# Substitutions in a minibinder against Methanobrevibacter flavodoxin

The target is flavodoxin from Methanobrevibacter.

Target sequence: MKTLIVYYSRTGNTDKIAKIIQEKLNCDIERITDNDKYKGILGFIKGGFNAVSGRGTTINQCSKNPEEYDLIIIGTPVWAGTLAVPVNTYIIQNREKFKRKIACFTTCGSSGYEETVKEISKRCEKSLSATLSITEADLNNPSEKINTFINKIKN

Starting binder sequence: NMEEELKKYVDEYKKIYEEKNGKKITLDDFLDLFAKLYKSGLDSGFSEEEMKKIMDFNKDYAKKLLQ

Backbone model:
């Protein structure tokens, strides 16, 4: 099953989880970049308002074509109870190219992941074959949750 | 200027909310958003003091906006 991980990471937590999943699946990976548009506390606040407003943004052109993959794994931090604006932008620009299965993972402090997963499914206009939510408490030892997620993907 | 940017974000959210939902935003709608932003900010490593200051400003401004 040809798999692509596509993710956005502001603080590095989502990047860490994306790389662990990529290593275990031995799949392709792509980080969404936006030239640090949401850095700092004011950038964070702007991102939160934009995320709940459903706004898009400008993201750098991606090098991987999602149409070539059987599974797209979307990774996002939780911003104000929803997905990060750059991830929403990627989904809206590319969802017509999501041919088969979609899975997702989220990173957050303690909450907001259930709402975020629902929004990802809504924006992709598809059900999700597997979901993973990594909280701050999970970051010290995420392996069991990640292995469960990987097993769901493979089955 | 942080305060001017915050006013802009609150103003724009009100406009978008009302256009999308076809109804006027309430103070409770704003407070729900601000609580989510506060929690997300703490989860992102910003201090309680910084986040409280910003949310208190947003709350006070939203109240004035809705009078």
């Amino acid at each position: 099953m040809k798999t692509l991980i596509v993710y956005y990471s502001r603080t590095g937590n989502t990047d860490k989880i994306a790389k662990i999943i990529q290593e275990k699946l031995n799949c392709d990976i792509e980080r969404i970049t936006d030239n640090d548009k949401y850095k700092g506390i004011l950038g964070f606040i702007k991102g939160g308002f934009n995320a709940v407003s459903g706004r898009g943004t400008t993201i750098n052109q991606c090098s991987k074509n999602p149409e070539e993959y059987d599974l797209i794994i979307i990774g996002t931090p939780v911003w104000a109870g929803t997905l990060a604006v750059p991830v929403n932008t990627y989904i809206i620009q590319n969802r017509e190219k999501f041919k088969r299965k979609i899975a997702c993972f989220t990173t957050c402090g303690s909450s907001g992941y259930e709402e975020t997963v629902k929004e990802i499914s809504k924006r992709c206009e598809k059900s999700l074959s597997a979901t993973l939510s990594i909280t701050e408490a999970d970051l010290n030892n995420p392996s069991e949750k990640i292995n469960t997620f990987i097993n769901k993907i493979k089955n | 200027n942080m305060e001017e940017e915050l006013k802009k974000y609150v103003d724009e959210y009100k406009k978008i909310y009302e256009e999308k939902n076809g109804k006027k935003i309430t103070l409770d709608d704003f407070l729900d958003l601000f609580a989510k932003l506060y929690k997300s900010g703490l989860d992102s490593g910003f201090s309680e003091e910084e986040m409280k200051k910003i949310m208190d400003f947003n709350k006070d401004y939203a109240k004035k906006l809705l009078q």

All structures and effects described here are computed by a structural model, so they are plausible predictions that no measurement has verified.

## Variant 1: S44F

If S44F is made in binder helix 2, binding to the target is likely to be comparable. The serine hydrogen-bonds to target R10 and touches target F44. The phenylalanine lies against both and also reaches W79, but gives up the hydrogen bond, while binder Y9 loses touch with target L42. These gains and losses may cancel. The starting design remains the template for the next substitution.

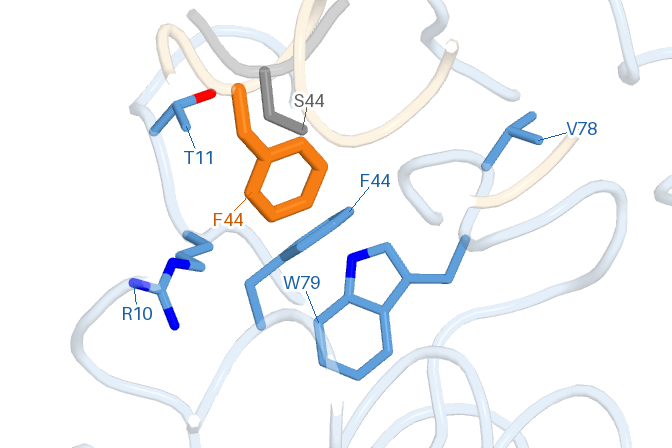
S44F beside target R10, F44 and W79, with the old side chain in gray, the new one in orange and target residues in blue. These views use one predicted model apiece and draw its polar contacts as dashes; the text goes by what most predictions agree on, which may be fewer bonds.

## Variant 2: K39N

With K39N, the predicted association of this binder with the target seems to hold. The lysine, in helix 2, hydrogen-bonds to S110 in a target loop, whereas the shorter asparagine finds no lasting partner. Binder Y9 and I16 also lose their contacts with target L42 and R55, respectively. The bond to S110 apparently contributes little, perhaps because water can replace it. The template keeps K39.

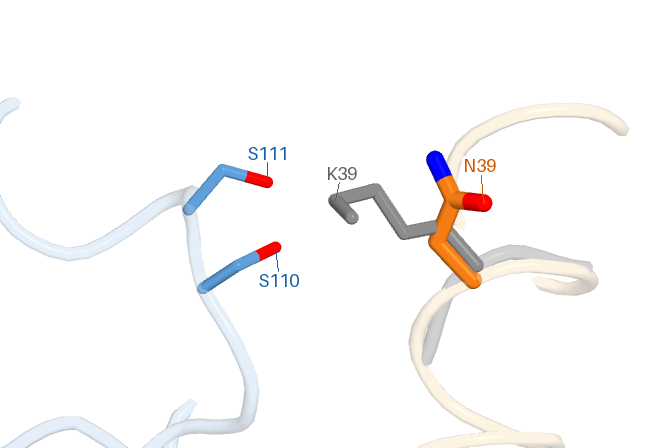
K39N near target S110 and S111.

## Variant 3: S40D

S40D appears to improve predicted binding to the target. Both serine and aspartate at this helix 2 position touch target F44 and hydrogen-bond to the backbone of target A80. Elsewhere, binder D43 and S44 lose their hydrogen bonds to the target G109 backbone and R10, so the contacts alone do not explain the gain. One possibility is that a charged carboxylate makes a stronger bond to the backbone than a hydroxyl does. This variant becomes the template.

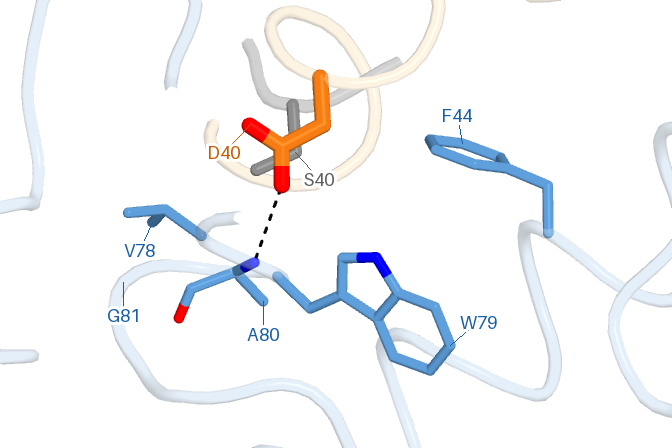
S40D beside target F44 and the V78 to G81 segment.

## Variant 4: L37I

In the L37I variant, the binder's modelled hold on the target is stronger. The leucine, in helix 2, rests against G48 and F49 of a target helix. Isoleucine keeps those contacts and adds target I45. Glycine leaves room on a helix surface, and a side chain that branches close to its backbone may fill that room more snugly. I37 joins D40 in the template.

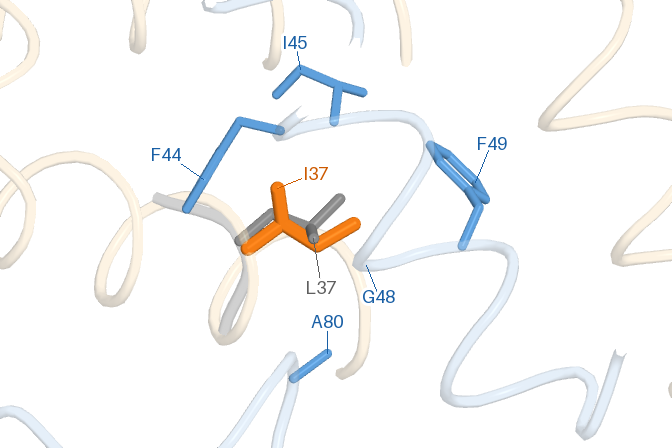
L37I facing target I45, G48 and F49.

## Variant 5: E5Y

E5Y seems to diminish predicted affinity sharply. The glutamate, in helix 1, lies against target L42. Tyrosine keeps this contact and adds a hydrogen bond to the L42 backbone, while binder M2 gains contact with L42 and binder Y9 loses it. The ring may disturb how helix 1 sits, but these changes do not clearly account for so large a loss. The template keeps E5.

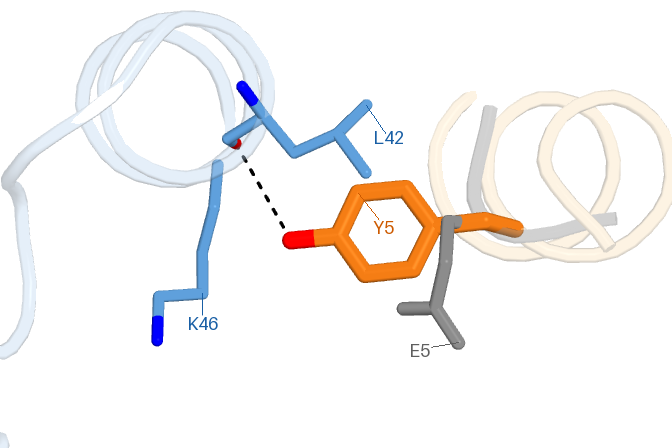
E5Y near target L42 and K46.

## Variant 6: I37M

For the I37M variant, we'd expect binding to be much weaker than the template's. Methionine touches the same target residues as isoleucine, namely I45, G48 and F49, and binder M51 even gains contact with target F44. Since the partners at position 37 are unchanged, shape is a plausible cause: a long, flexible chain may fit less well than a compact, branched one. I37 stays.

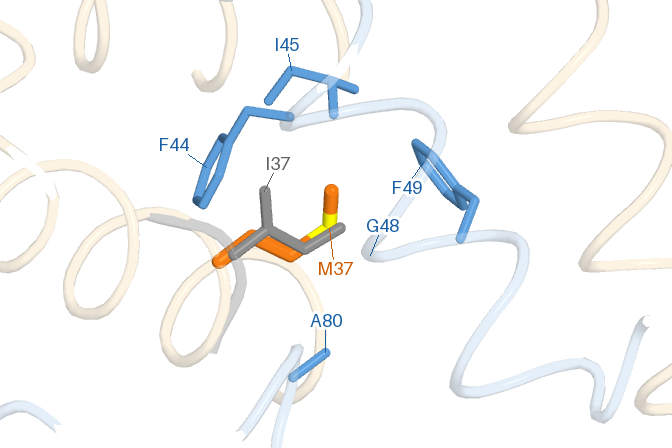
I37M facing target I45, G48 and F49.

## Variant 7: K39R

If K39R is made, binding is likely to be much the same. Arginine preserves the positive charge, but trades the lysine's hydrogen bond to target S110 for glancing contact with S110 and S111. Together with K39N, this suggests that the bond is dispensable. The template is unchanged.

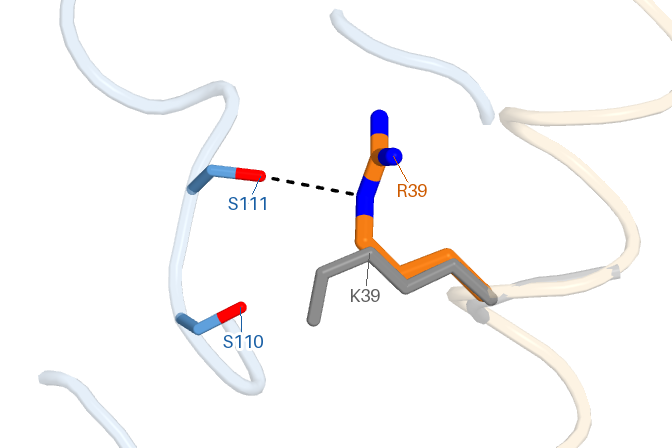
K39R near target S110 and S111.

## Variant 8: E50N

With E50N, the modelled association seems to hold steady. The glutamate, in helix 3, leans on target I41, which the shorter asparagine only grazes. Neither polar side chain is a natural partner for isoleucine, so there may be little to lose in this exchange. The template keeps E50.

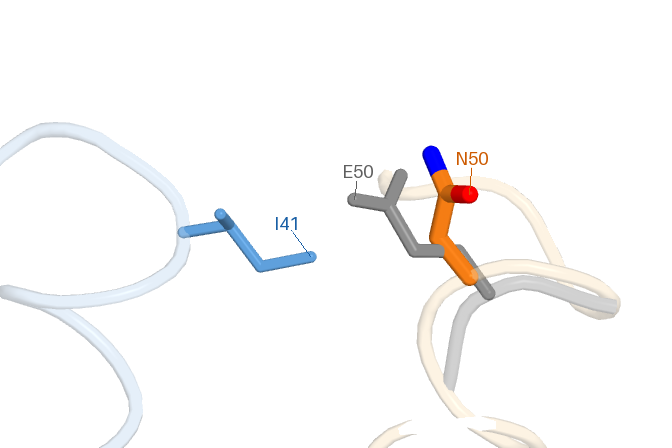
E50N beside target I41.

## Variant 9: I37A and N58D

I37A and N58D together appear to impair predicted binding severely. In the template, I37 sits against target I45, G48 and F49, and N58 in helix 3 just brushes F49. The variant cannot be placed reliably on the target, so its contacts are unknown. Alanine removes most of a hydrophobic side chain, and aspartate brings charge near an aromatic ring. Either could be costly, and neither is carried forward.

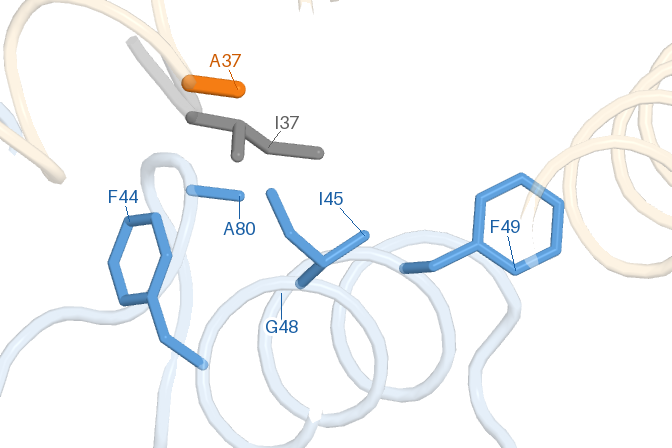
I37A with target F44, I45, G48, F49 and A80.

## Variant 10: D40N

In the D40N variant, the binder's predicted hold on the target is far weaker. Asparagine still touches target F44, but its backbone hydrogen bond goes to target V78 instead of A80, and binder I37 loses contact with target I45. The amide is about the size of the carboxylate, yet it is neutral and can donate hydrogen bonds. This points to charge or bonding pattern as the important feature. D40 stays.

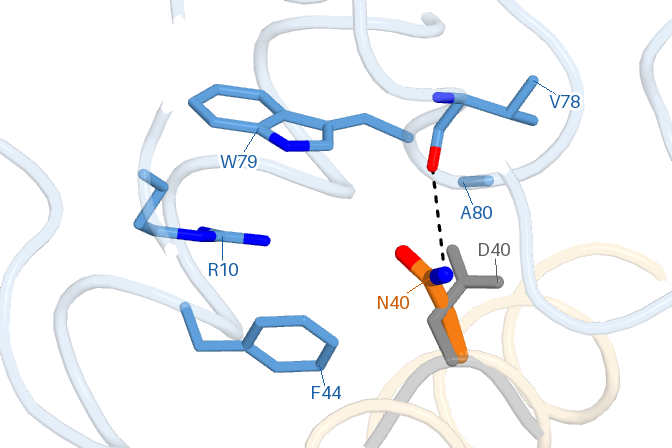
D40N beside target F44, V78, W79 and A80.

## Variant 11: D40S

D40S seems to reduce computed affinity greatly. The restored serine touches target F44 and bonds to the A80 backbone, as aspartate does, but binder I37 again loses target I45. Both neutral replacements thus loosen the same neighboring contact, which suggests that aspartate helps seat helix 2. The template keeps D40.

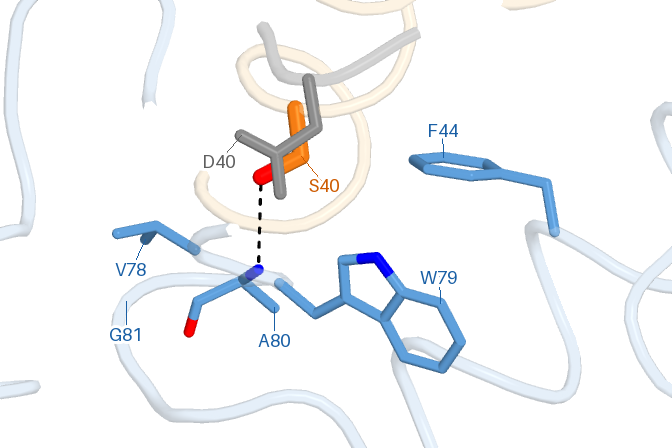
D40S beside target F44, W79 and A80.

## Variant 12: D40I and D43S

For the variant with D40I and D43S, we'd expect binding to fall far below the template's. D40 normally touches target F44 and bonds to the A80 backbone, while D43, a turn further along helix 2, rests against target G109. No dependable arrangement of the complex emerges for this variant. An isoleucine side chain cannot hydrogen-bond, which makes D40I a likely contributor, though D43S may also matter. Both are dropped.

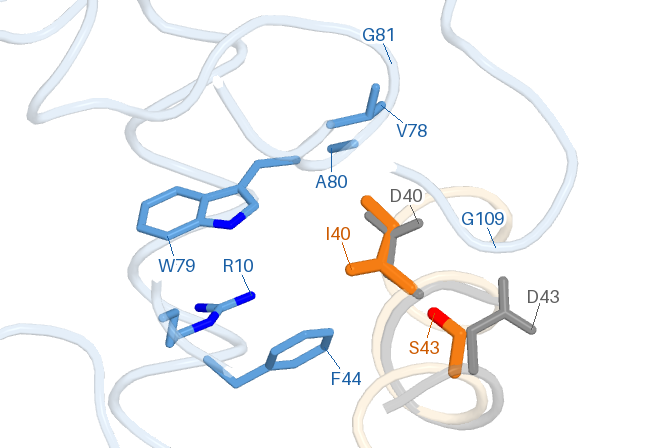
D40I and D43S, with the variant laid onto the earlier design's pose, near target F44, A80 and G109.

## Variant 13: E50L and N58M

If E50L and N58M are both made, binding to the target is likely to be better. Leucine keeps the glutamate's contact with target I41 and offers it a fully nonpolar partner. Methionine lies against target I45 and F49, where asparagine only skimmed F49.

The rest of the interface adjusts. Binder M2 and L6 gain contact with target L42, and L6 also reaches I45, while binder Y9, F46 and M51 lose their contacts with target L42, G40 and I41, respectively. Better burial of the target's hydrophobic helix face is a reasonable explanation, although the credit cannot be divided between the substitutions. Both enter the template.

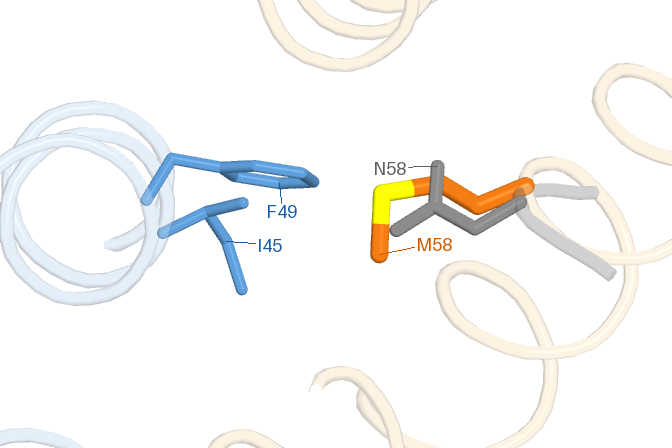
N58M beside target I45 and F49.

## Variant 14: L50E and M51S

With L50E and M51S, the predicted association seems to deteriorate. The restored glutamate still meets target I41. M51, its neighbor in helix 3, lightly touches target I41, F44 and I45, whereas serine grazes only I41. Binder F46 regains target G40, but M2 and L6 lose target L42, and V10 loses target F49. Reduced nonpolar cover may explain the decline, with either substitution responsible. The template keeps L50 and M51.

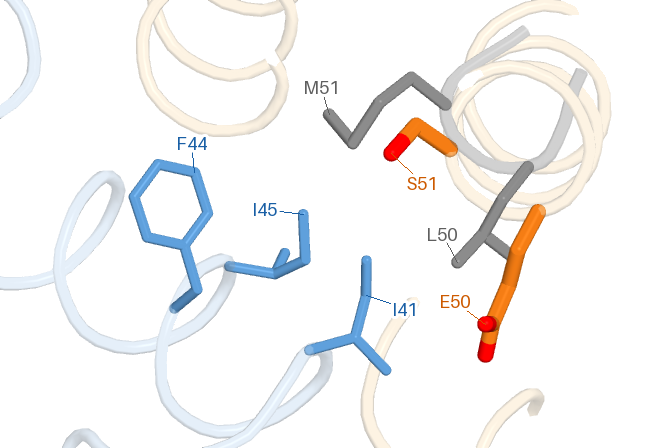
L50E and M51S near target I41, F44 and I45.

## Variant 15: E5V and D40E

E5V and D40E together appear to impair modelled binding heavily. In the template, E5 touches target L42, and D40 meets target F44 and the A80 backbone. The variant's position on the target is too uncertain to assign contacts. Glutamate keeps the charge at position 40, but its extra methylene may misplace the carboxylate. Valine is also less favorable in a helix than glutamate, so the cause stays open. Neither is kept.

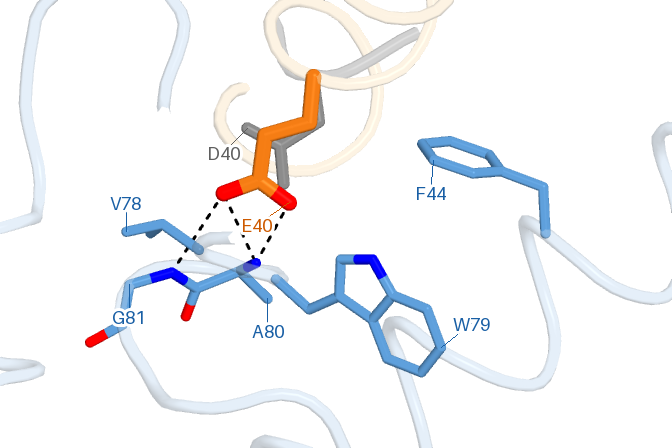
D40E with target F44 and the V78 to G81 segment.

## Variant 16: K23R

In the K23R variant, the binder's predicted hold on the target is essentially unchanged. Position 23 lies in a binder loop, and neither lysine nor arginine makes lasting contact with the target. A neutral result fits a swap that preserves charge away from the interface. K23 stays.

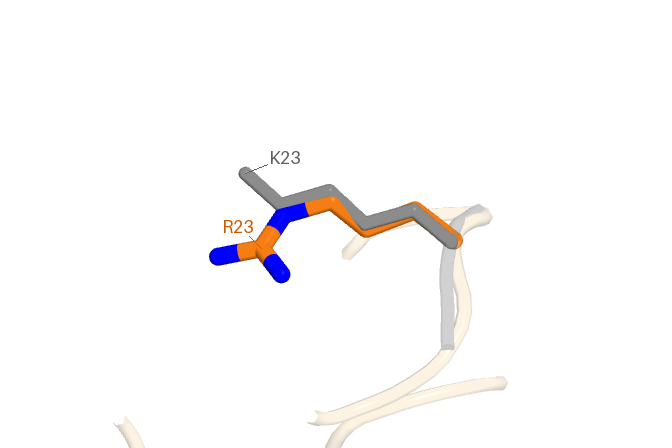
K23R, with no target residue close enough to be drawn.

## Variant 17: I37K

I37K seems to diminish predicted affinity drastically. The isoleucine rests against target G48 and F49, and with lysine the model finds no trustworthy placement for the binder. Burying a charged amine against this nonpolar surface would probably be costly, and lysine also lacks isoleucine's compact shape. The template keeps I37.

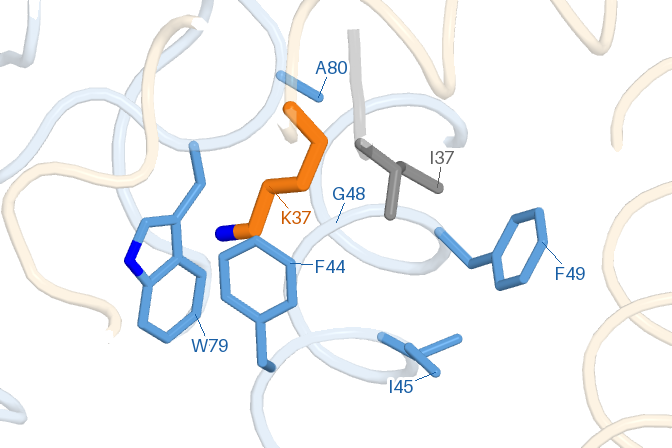
I37K with target I45, G48, F49 and A80.

## The resulting design

The best design overall is variant 13, which carries L37I, S40D, E50L and N58M. Its predicted binding is far better than the starting design's, and its interface is modelled with confidence.

Final binder sequence: NMEEELKKYVDEYKKIYEEKNGKKITLDDFLDLFAKIYKDGLDSGFSEELMKKIMDFMKDYAKKLLQ

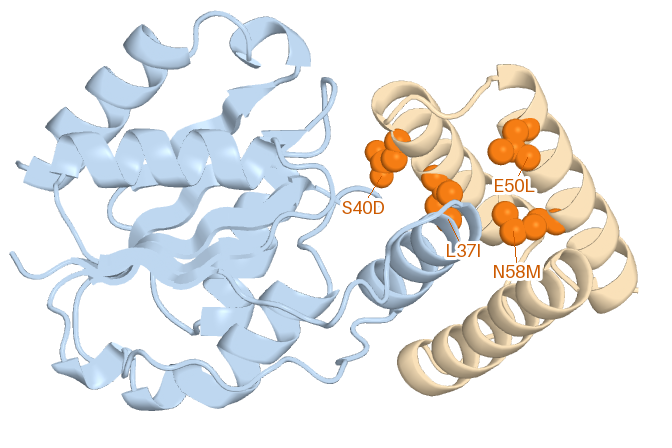
The whole final complex, with the target in pale blue, the binder in pale orange and the side chains that differ from the start as orange spheres.

## What this target wants from a binder

The predictions favor broad nonpolar cover of the target helix bearing I41, L42, F44, I45, G48, F49 and V52. Binder Y9, V10, Y13, L33, F34, I37 and M58 gather around target F49. Binder F46, L50 and I54 cover target I41, while M2, E5 and L6 meet L42. At the margin, binder E12 forms a salt bridge with target R55, though its contribution is untested.

The clearest predicted preferences are in helix 2. Position 37 favors isoleucine over leucine, and strongly over methionine or lysine, suggesting a need for a compact, branched hydrophobe. Position 40 favors aspartate, bonded to the target A80 backbone, over serine or asparagine. Alanine at 37 and isoleucine or glutamate at 40 also fare badly, though only tested alongside other substitutions. In helix 3, leucine at 50 and methionine at 58 are favored as a pair.

Binder positions 23, 39 and 44 tolerate the substitutions tried without a predicted gain. The predictions argue against tyrosine at position 5, charge at 37, loss of the aspartate at 40, and making 50 and 51 polar together. They also suggest that how a side chain fits matters more here than simply adding a contact or hydrogen bond.